The target is a DUF3168 domain-containing protein, possibly just one domain of it. The binding site spans a helix and nearby loops, mixing charged side chains with small nonpolar ones. The binder is a nanobody, numbered sequentially along its chain rather than by an antibody scheme.

Target sequence: MKIKDIRAALTALVREIAPRAPVVKTDARKPVPRPSFRIDVLPVGGGAACGGAREREVDVDIWYYPKDTDHPRDECDAVADKLLAALDGGFEAGGIWLPLDEDASCDTSQDVLACQFSVSWVETAAEEGEPMEELIYNGEELTT

Starting nanobody: EVQLVESGGGLVQAGGSLRLSCVASGIIDDDGELAWYRQPPGNERDWVATISLSVTIYADSVKGRFTVSRDNAKNTLYLQMNSLEPEDTATYYCWDSWNIIWGQGTLVTVSS

The two are predicted to dock like this:
Amino acid sequence: MKIKDIRAALTALVREIAPRAPVVKTDARKPVPRPSFRIDVLPVGGGAACGGAREREVDVDIWYYPKDTDHPRDECDAVADKLLAALDGGFEAGGIWLPLDEDASCDTSQDVLACQFSVSWVETAAEEGEPMEELIYNGEELTT
Amino acid sequence: EVQLVESGGGLVQAGGSLRLSCVASGIIDDDGELAWYRQPPGNERDWVATISLSVTIYADSVKGRFTVSRDNAKNTLYLQMNSLEPEDTATYYCWDSWNIIWGQGTLVTVSS
């Protein structure tokens, strides 16, 4: 599981909610297009590592910048309802189902949508790219 | 700084096909979205199609007729437009979501 897998899954999720709203990178030098989403995926410090397993956690911020700048809150409330429904029970990223650590928190009072949540998972050292079905033993240490 | 240049627009009869190209003059991030938009005469710019690592999606009005594709080795975004209709007449723009940069546009005119 990589951070970009989580970002890619959330990109697909928000594009299903509002297909006309691109997902943009944060750039303070340029005005944000409207409508648009911004998705920030922030790793939280390392989890405990033991015997090839470790806990991973990321904090997620999803921003929605509405098209309607005169009455933005109604538009943001509608997107928040859809986003909360889409996140209900979690989402799949990198082949792993990720339930939310707690319910997402959405705020529309600032004329933009700001939704925040966290997800956590456990990884093993053999998670990615390992052929675990069968190994041909050739005088070396056994693996399974 | 990335710059986007569209080409391949022109005059075409209804039912015809065109392929648009968008060449980037800099590095385009793999994680970003690249998109086509269009602006019909006298109307707002409207979304057409988006491609990224995770999605390839189309506006309902172009599904089944248009295909977006990307050649990362050439830094080029393509839009294959088939079964063109007069309502497809517009200036077509390439867009990079990561850098928030627009191309200058290429005009497509579809005649009856």

All structures and outcomes here come from comparing computed models, and none is measured. Each design is made from, and judged against, the best one so far: the incumbent.

## Position 32

Is Gly32→Glu, in CDR1, expected to increase the binder's affinity for the target? Yes, an increase is expected, and this design becomes the incumbent. Neither glycine nor glutamate holds a lasting contact here, and the binder's Trp47 loses its packing against target Pro19, so the contacts leave the gain unexplained.

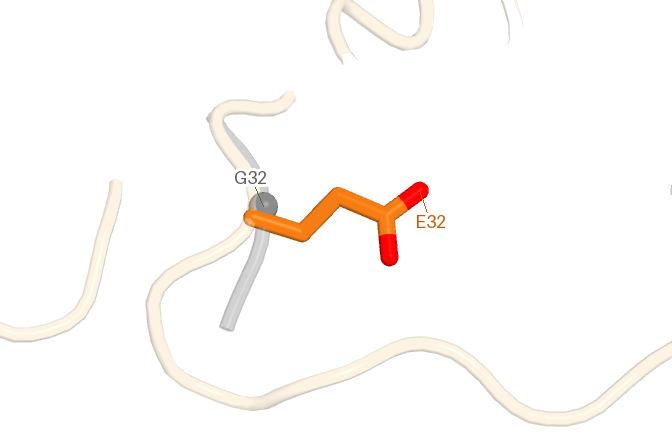
Gly32→Glu, with the old residue gray and the new one orange; target residues, blue in these close-ups, are too distant to appear here. Here and below, any dashes link polar atoms that lie close in one sampled model; the text goes by what most predictions agree on, which may be fewer bonds.

## Position 101

Does Ile101→Leu, in CDR3, make a better, worse or equivalent binder? A worse one, by prediction, so isoleucine stays. Both side chains only graze target Lys30, but the binder's Trp95 loses contact with target Pro22. Moving the side chain's branch point may disturb how the loop sits.

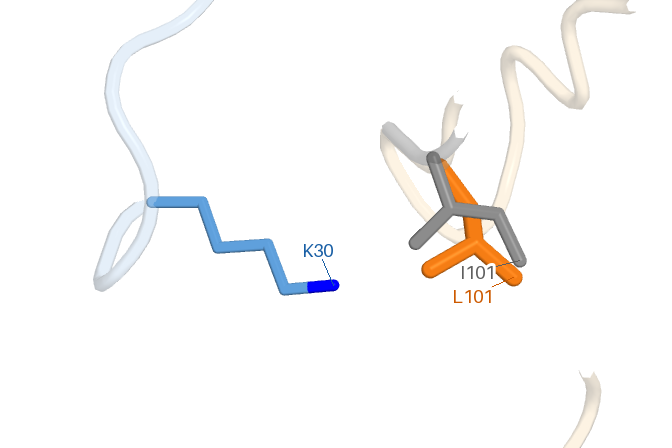
Ile101→Leu beside target Lys30.

## Positions 31, 53 and 99

Should a design combining Asp31→Tyr, Leu53→Phe and Asn99→Gly keep, gain or lose binding? It is predicted to lose a great deal and is dropped. In the incumbent, Asp31 in CDR1 forms a salt bridge with target Arg7, Leu53 in CDR2 rests on target Ala8, and Asn99 in CDR3 hydrogen-bonds through its backbone to target Lys30. The variant has no reliable placement, and no single mutation can be blamed.

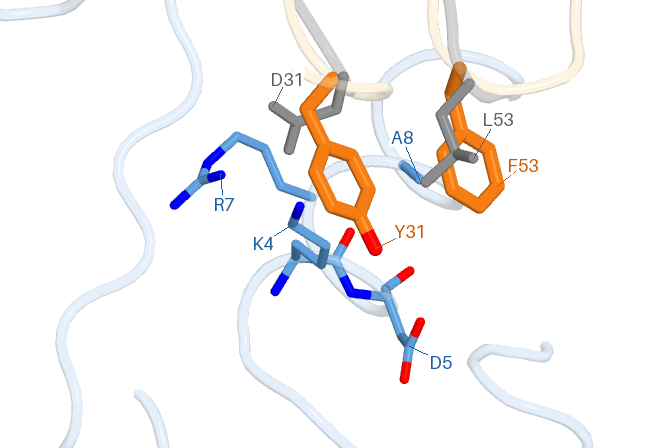
Asp31→Tyr and Leu53→Phe, laid onto the earlier pose near target Lys4, Asp5, Arg7 and Ala8.

## Position 54

Where does Ser54→Thr, in CDR2, land relative to the incumbent? Below it in predicted binding, so serine stays. Both residues pack against target Ala8 and hydrogen-bond to its backbone. The added methyl brings no new contact, and the cause of the decline is unclear.

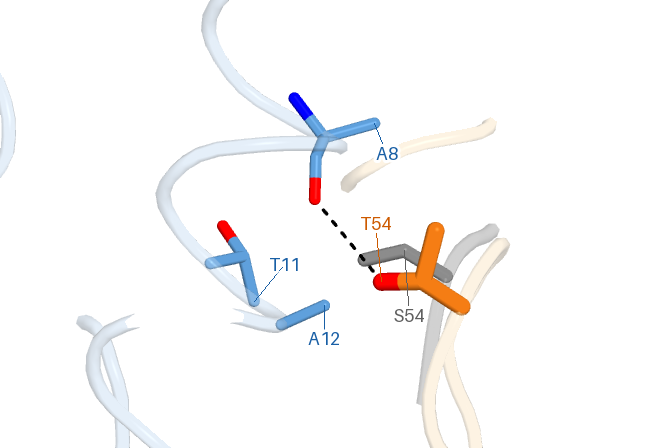
Ser54→Thr near target Ala8, Thr11 and Ala12.

## Position 98

Is Trp98→Tyr, in CDR3, expected to raise affinity? No; a large decrease is expected, and tryptophan is retained. Its broad ring lies against target Arg7 and Lys25, whose long, positive side chains suit an aromatic partner. With tyrosine the model finds no dependable pose, perhaps because this particular arrangement relies on the larger ring.

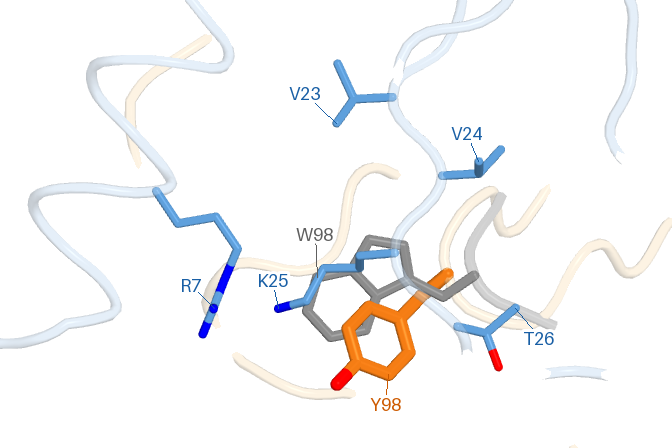
Trp98→Tyr near target Arg7, Val23, Val24 and Lys25.

## Position 33

Is the binder better, worse or equivalent with Glu33→Asp in CDR1? It is predicted to be far worse, and the incumbent stands. Glu33 forms a salt bridge with target Arg15, packs against target Val23 and hydrogen-bonds to that valine's backbone. Aspartate leaves the placement uncertain. It keeps the charge but is one carbon shorter, probably too short to serve both partners.

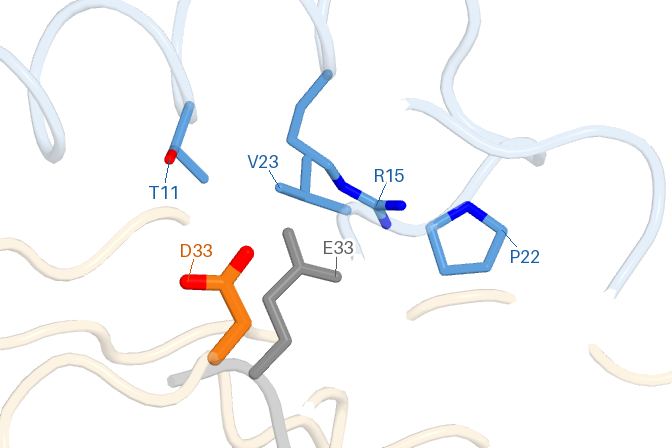
Glu33→Asp near target Thr11, Arg15, Pro22 and Val23.

## Position 97

Is Ser97→Gly, in CDR3, likely to keep, gain or lose binding? A gain is predicted, making this the new incumbent. Serine's hydrogen bond to the backbone of target Val23 gives way to a backbone-to-backbone bond with target Lys25. Removing the side chain plausibly lets the two chains draw closer.

Elsewhere, the binder's Glu33 now touches target Thr11, and framework Tyr37 hydrogen-bonds to target Arg15 and the backbone of Pro19. In exchange, the binder's Ser54 and Val55 let go of target Ala8 and Ala12, respectively.

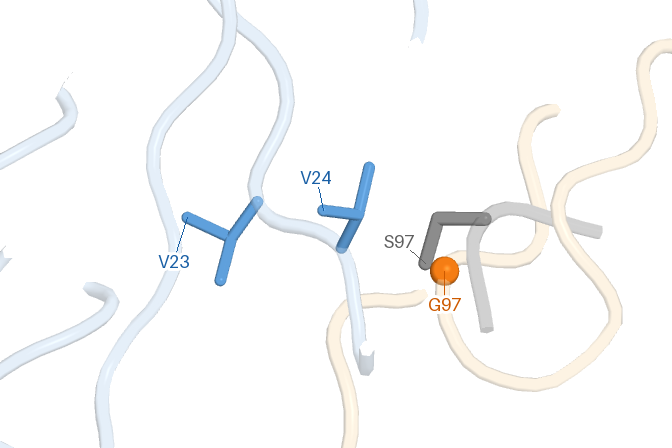
Ser97→Gly beside target Val23 and Val24.

## Position 33 with glycine at 97

Where does Glu33→Asp land against this new incumbent? Far below it in the prediction, so glutamate stays. Aspartate only packs against target Lys25, giving up glutamate's contacts with Thr11, Arg15 and Val23. The binder gains a few contacts, including Trp95 with target Pro33, but its Asp31 loses target Arg7 and its Thr50 loses target Arg15. Reach again seems to matter, since charge alone does not hold this position in place.

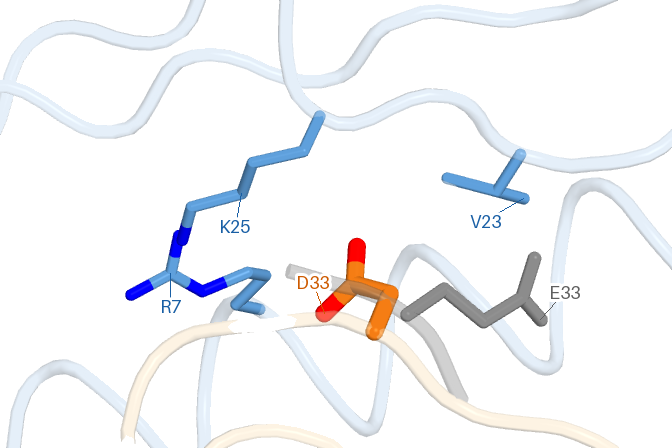
Glu33→Asp, with the old binder laid onto the new pose near target Arg7, Val23 and Lys25.

## Position 31

Is Asp31→Gln expected to strengthen binding? No; a steep fall is expected, and the mutation is discarded. Asp31 packs against target Lys4 and pairs with target Arg7, whereas the glutamine design has no trustworthy pose. Glutamine is both neutral and longer, so this comparison cannot separate charge from shape.

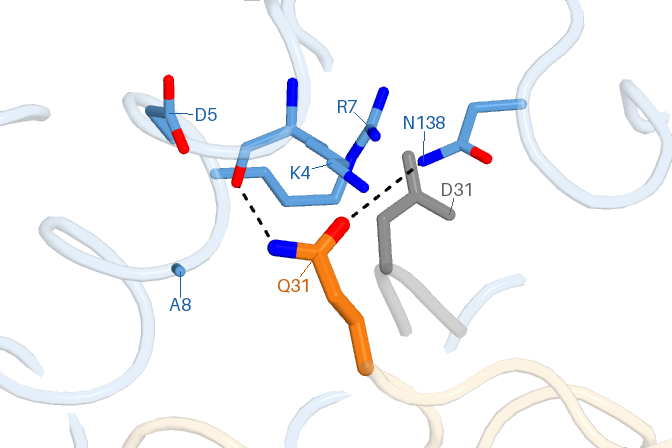
Asp31→Gln near target Lys4, Asp5, Arg7 and Ala8.

## Positions 30, 31 and 32

Do Asp30→Asn, Asp31→Asn and Glu32→Asp together give a better, worse or equivalent binder? A much worse one is predicted, and all three are set aside. In the incumbent, Asp30 forms a salt bridge with target Lys4, while Asp31 and Glu32 both pair with target Arg7. Glu32 also leans on target Lys25. The variant cannot be placed with confidence. Removing two negative charges and shortening the third may be too much for this positive patch, though no mutation is isolated.

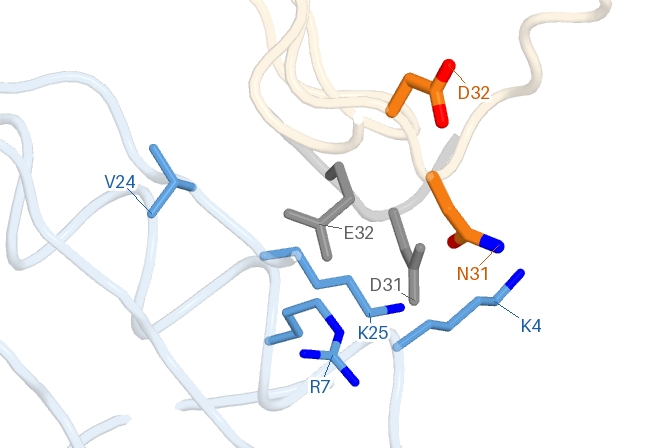
Glu32→Asp and Asp31→Asn near target Lys4, Arg7, Val24 and Lys25.

## Position 100

Would Ile100→Asn, in CDR3, keep, gain or lose binding? A heavy loss is predicted, so isoleucine remains. It packs against target Lys30, whose side chain is hydrocarbon for most of its length. Small, polar asparagine is probably a poor substitute on that surface, and no convincing pose emerges.

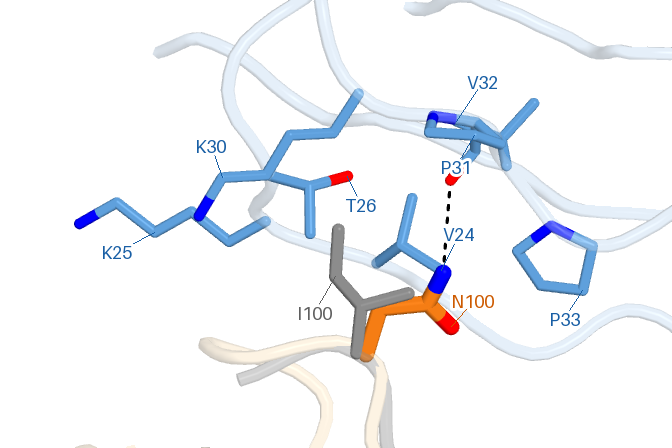
Ile100→Asn near target Val24, Lys25, Lys30 and Pro33.

## Positions 31, 52 and 98

Where does a design with Asp31→Thr, Ser52→Ala and Trp98→Tyr land relative to the incumbent? Above it in predicted binding, and all three mutations are carried forward. Thr31 still touches target Lys4 but gives up the salt bridge to Arg7, and the binder's Asp30 loses its bridge to Lys4. Ala52, in CDR2, packs against target Ala8 and Thr11 as serine did. Tyr98 rests on target Lys25 as tryptophan did.

The gains appear elsewhere: the binder's Tyr37 packs against target Pro22, and its Trp95 against target Val23 and Pro33. No one mutation can take the credit. Still, position 31 evidently need not be acidic, and Tyr98, costly earlier, is tolerated in this setting.

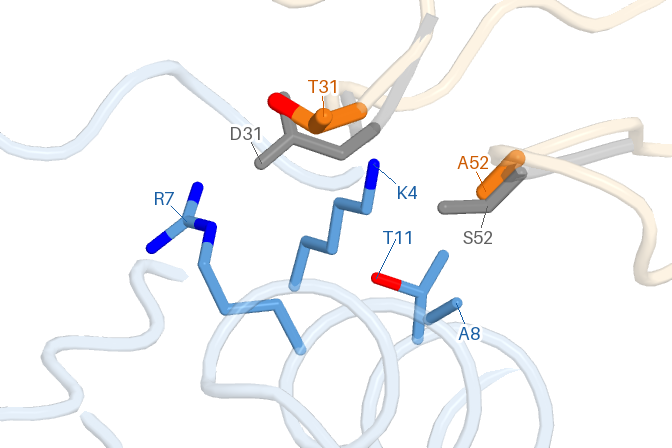
Ser52→Ala and Asp31→Thr near target Lys4, Arg7, Ala8 and Thr11.

## Position 57

Is Ile57→His, in CDR2, expected to increase affinity? No; a large decrease is expected, and the incumbent holds. Isoleucine lies across Ala12, Arg15 and Glu16 on the target helix, while histidine makes no lasting contact. The binder's Glu33 also leaves target Val23 and pairs with target Lys25. A flat, polar ring seems to fit this helical face less well than a branched hydrocarbon.

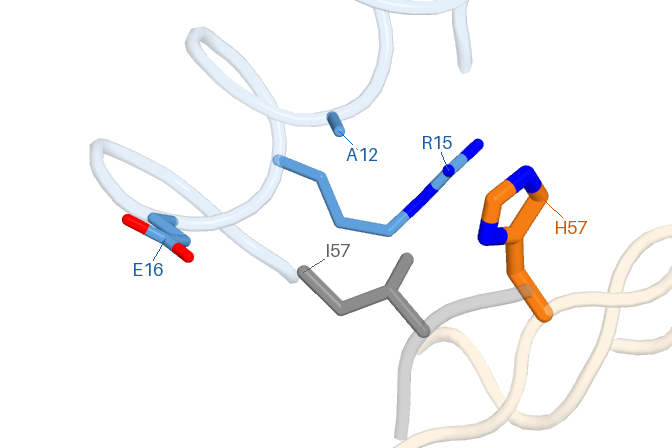
Ile57→His beside target Ala12, Arg15 and Glu16.

## Positions 52, 53 and 95

With Ala52→Ser, Leu53→Tyr and Trp95→Val, is the binder better, worse or equivalent? Far worse, the model predicts, and the design is dropped without a reliable pose. On the target helix, Ala52 had covered Ala8 and Thr11, and Leu53 had covered Lys4, Asp5 and Ala8. Trp95, in CDR3, had spanned target Pro22, Val23, Val24 and Pro33 and hydrogen-bonded to the Val23 backbone. Valine is unlikely to cover so much, which makes it a suspect, but the three effects cannot be separated.

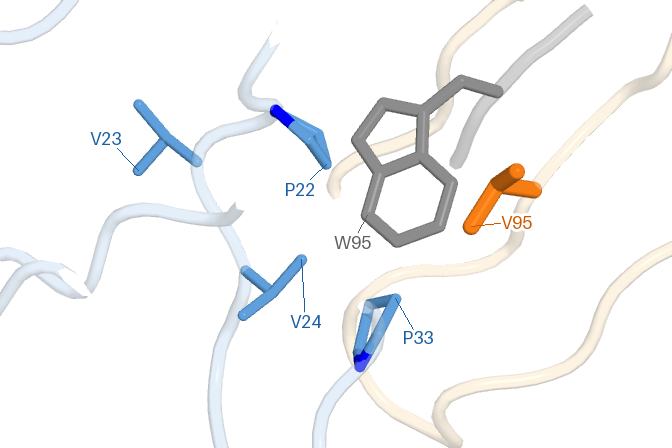
Trp95→Val near target Pro22, Val23, Val24 and Pro33.

## Position 97 from glycine

Should Gly97→Val keep, gain or lose binding? It is predicted to lose substantially, so glycine stays. Glycine bonds backbone to backbone with target Lys25, whereas valine leaves the pose unresolved. With serine also ranking below glycine, the likely explanation is that this close approach leaves little room for a side chain.

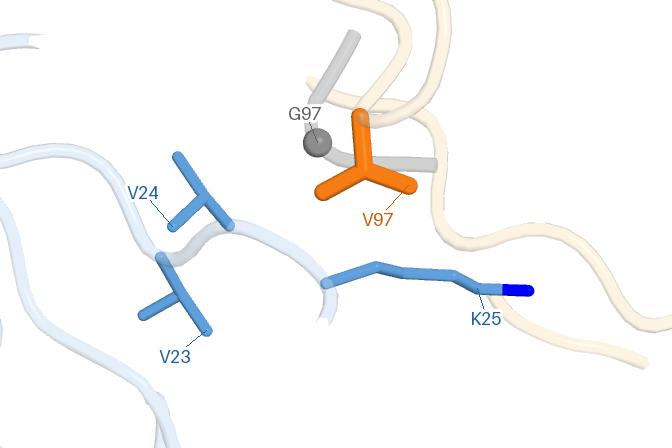
Gly97→Val near target Val23, Val24 and Lys25.

## What the target favors

The best design overall carries Asp31→Thr, Gly32→Glu, Ser52→Ala, Ser97→Gly and Trp98→Tyr. Its predicted binding is far better than the starting nanobody's, and its interface is modelled with confidence.

Final nanobody: EVQLVESGGGLVQAGGSLRLSCVASGIIDDTEELAWYRQPPGNERDWVATIALSVTIYADSVKGRFTVSRDNAKNTLYLQMNSLEPEDTATYYCWDGYNIIWGQGTLVTVSS

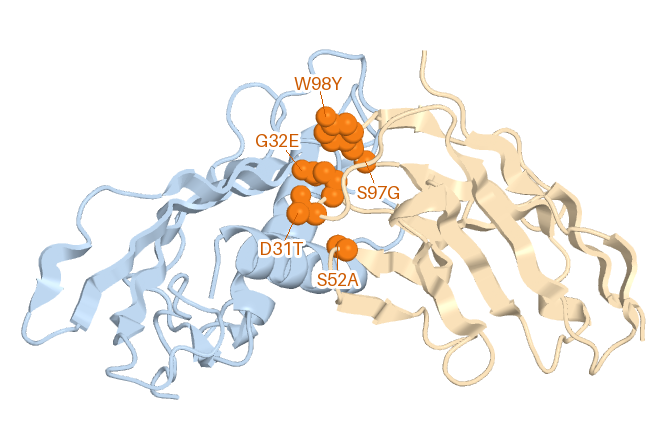
The whole final complex, with the target pale blue, the binder pale orange and side chains that differ from the start as orange spheres.

Against the target helix, the predictions favor glutamates at binder positions 32 and 33, reaching target Arg7 and Arg15, and nonpolar packing from the binder's Ala52, Leu53 and Ile57. Against the target loops, they favor a broad tryptophan at 95, glycine at 97, an aromatic ring at 98 and a hydrophobic side chain at 100. The framework contributes too, although it goes untested: Tyr37 and Trp47 meet target Arg15 and Pro19, Glu44 and Asp46 pair with target Arg20, and Glu44 also reaches target Lys67.

The predictions argue against shortening Glu33, adding bulk at 97, placing histidine at 57 or asparagine at 100, and stripping several charges from CDR1 at once. Even the mild swaps at 54 and 101 cost predicted binding, while the choices at 31 and 98 are best judged together with the rest of the sequence.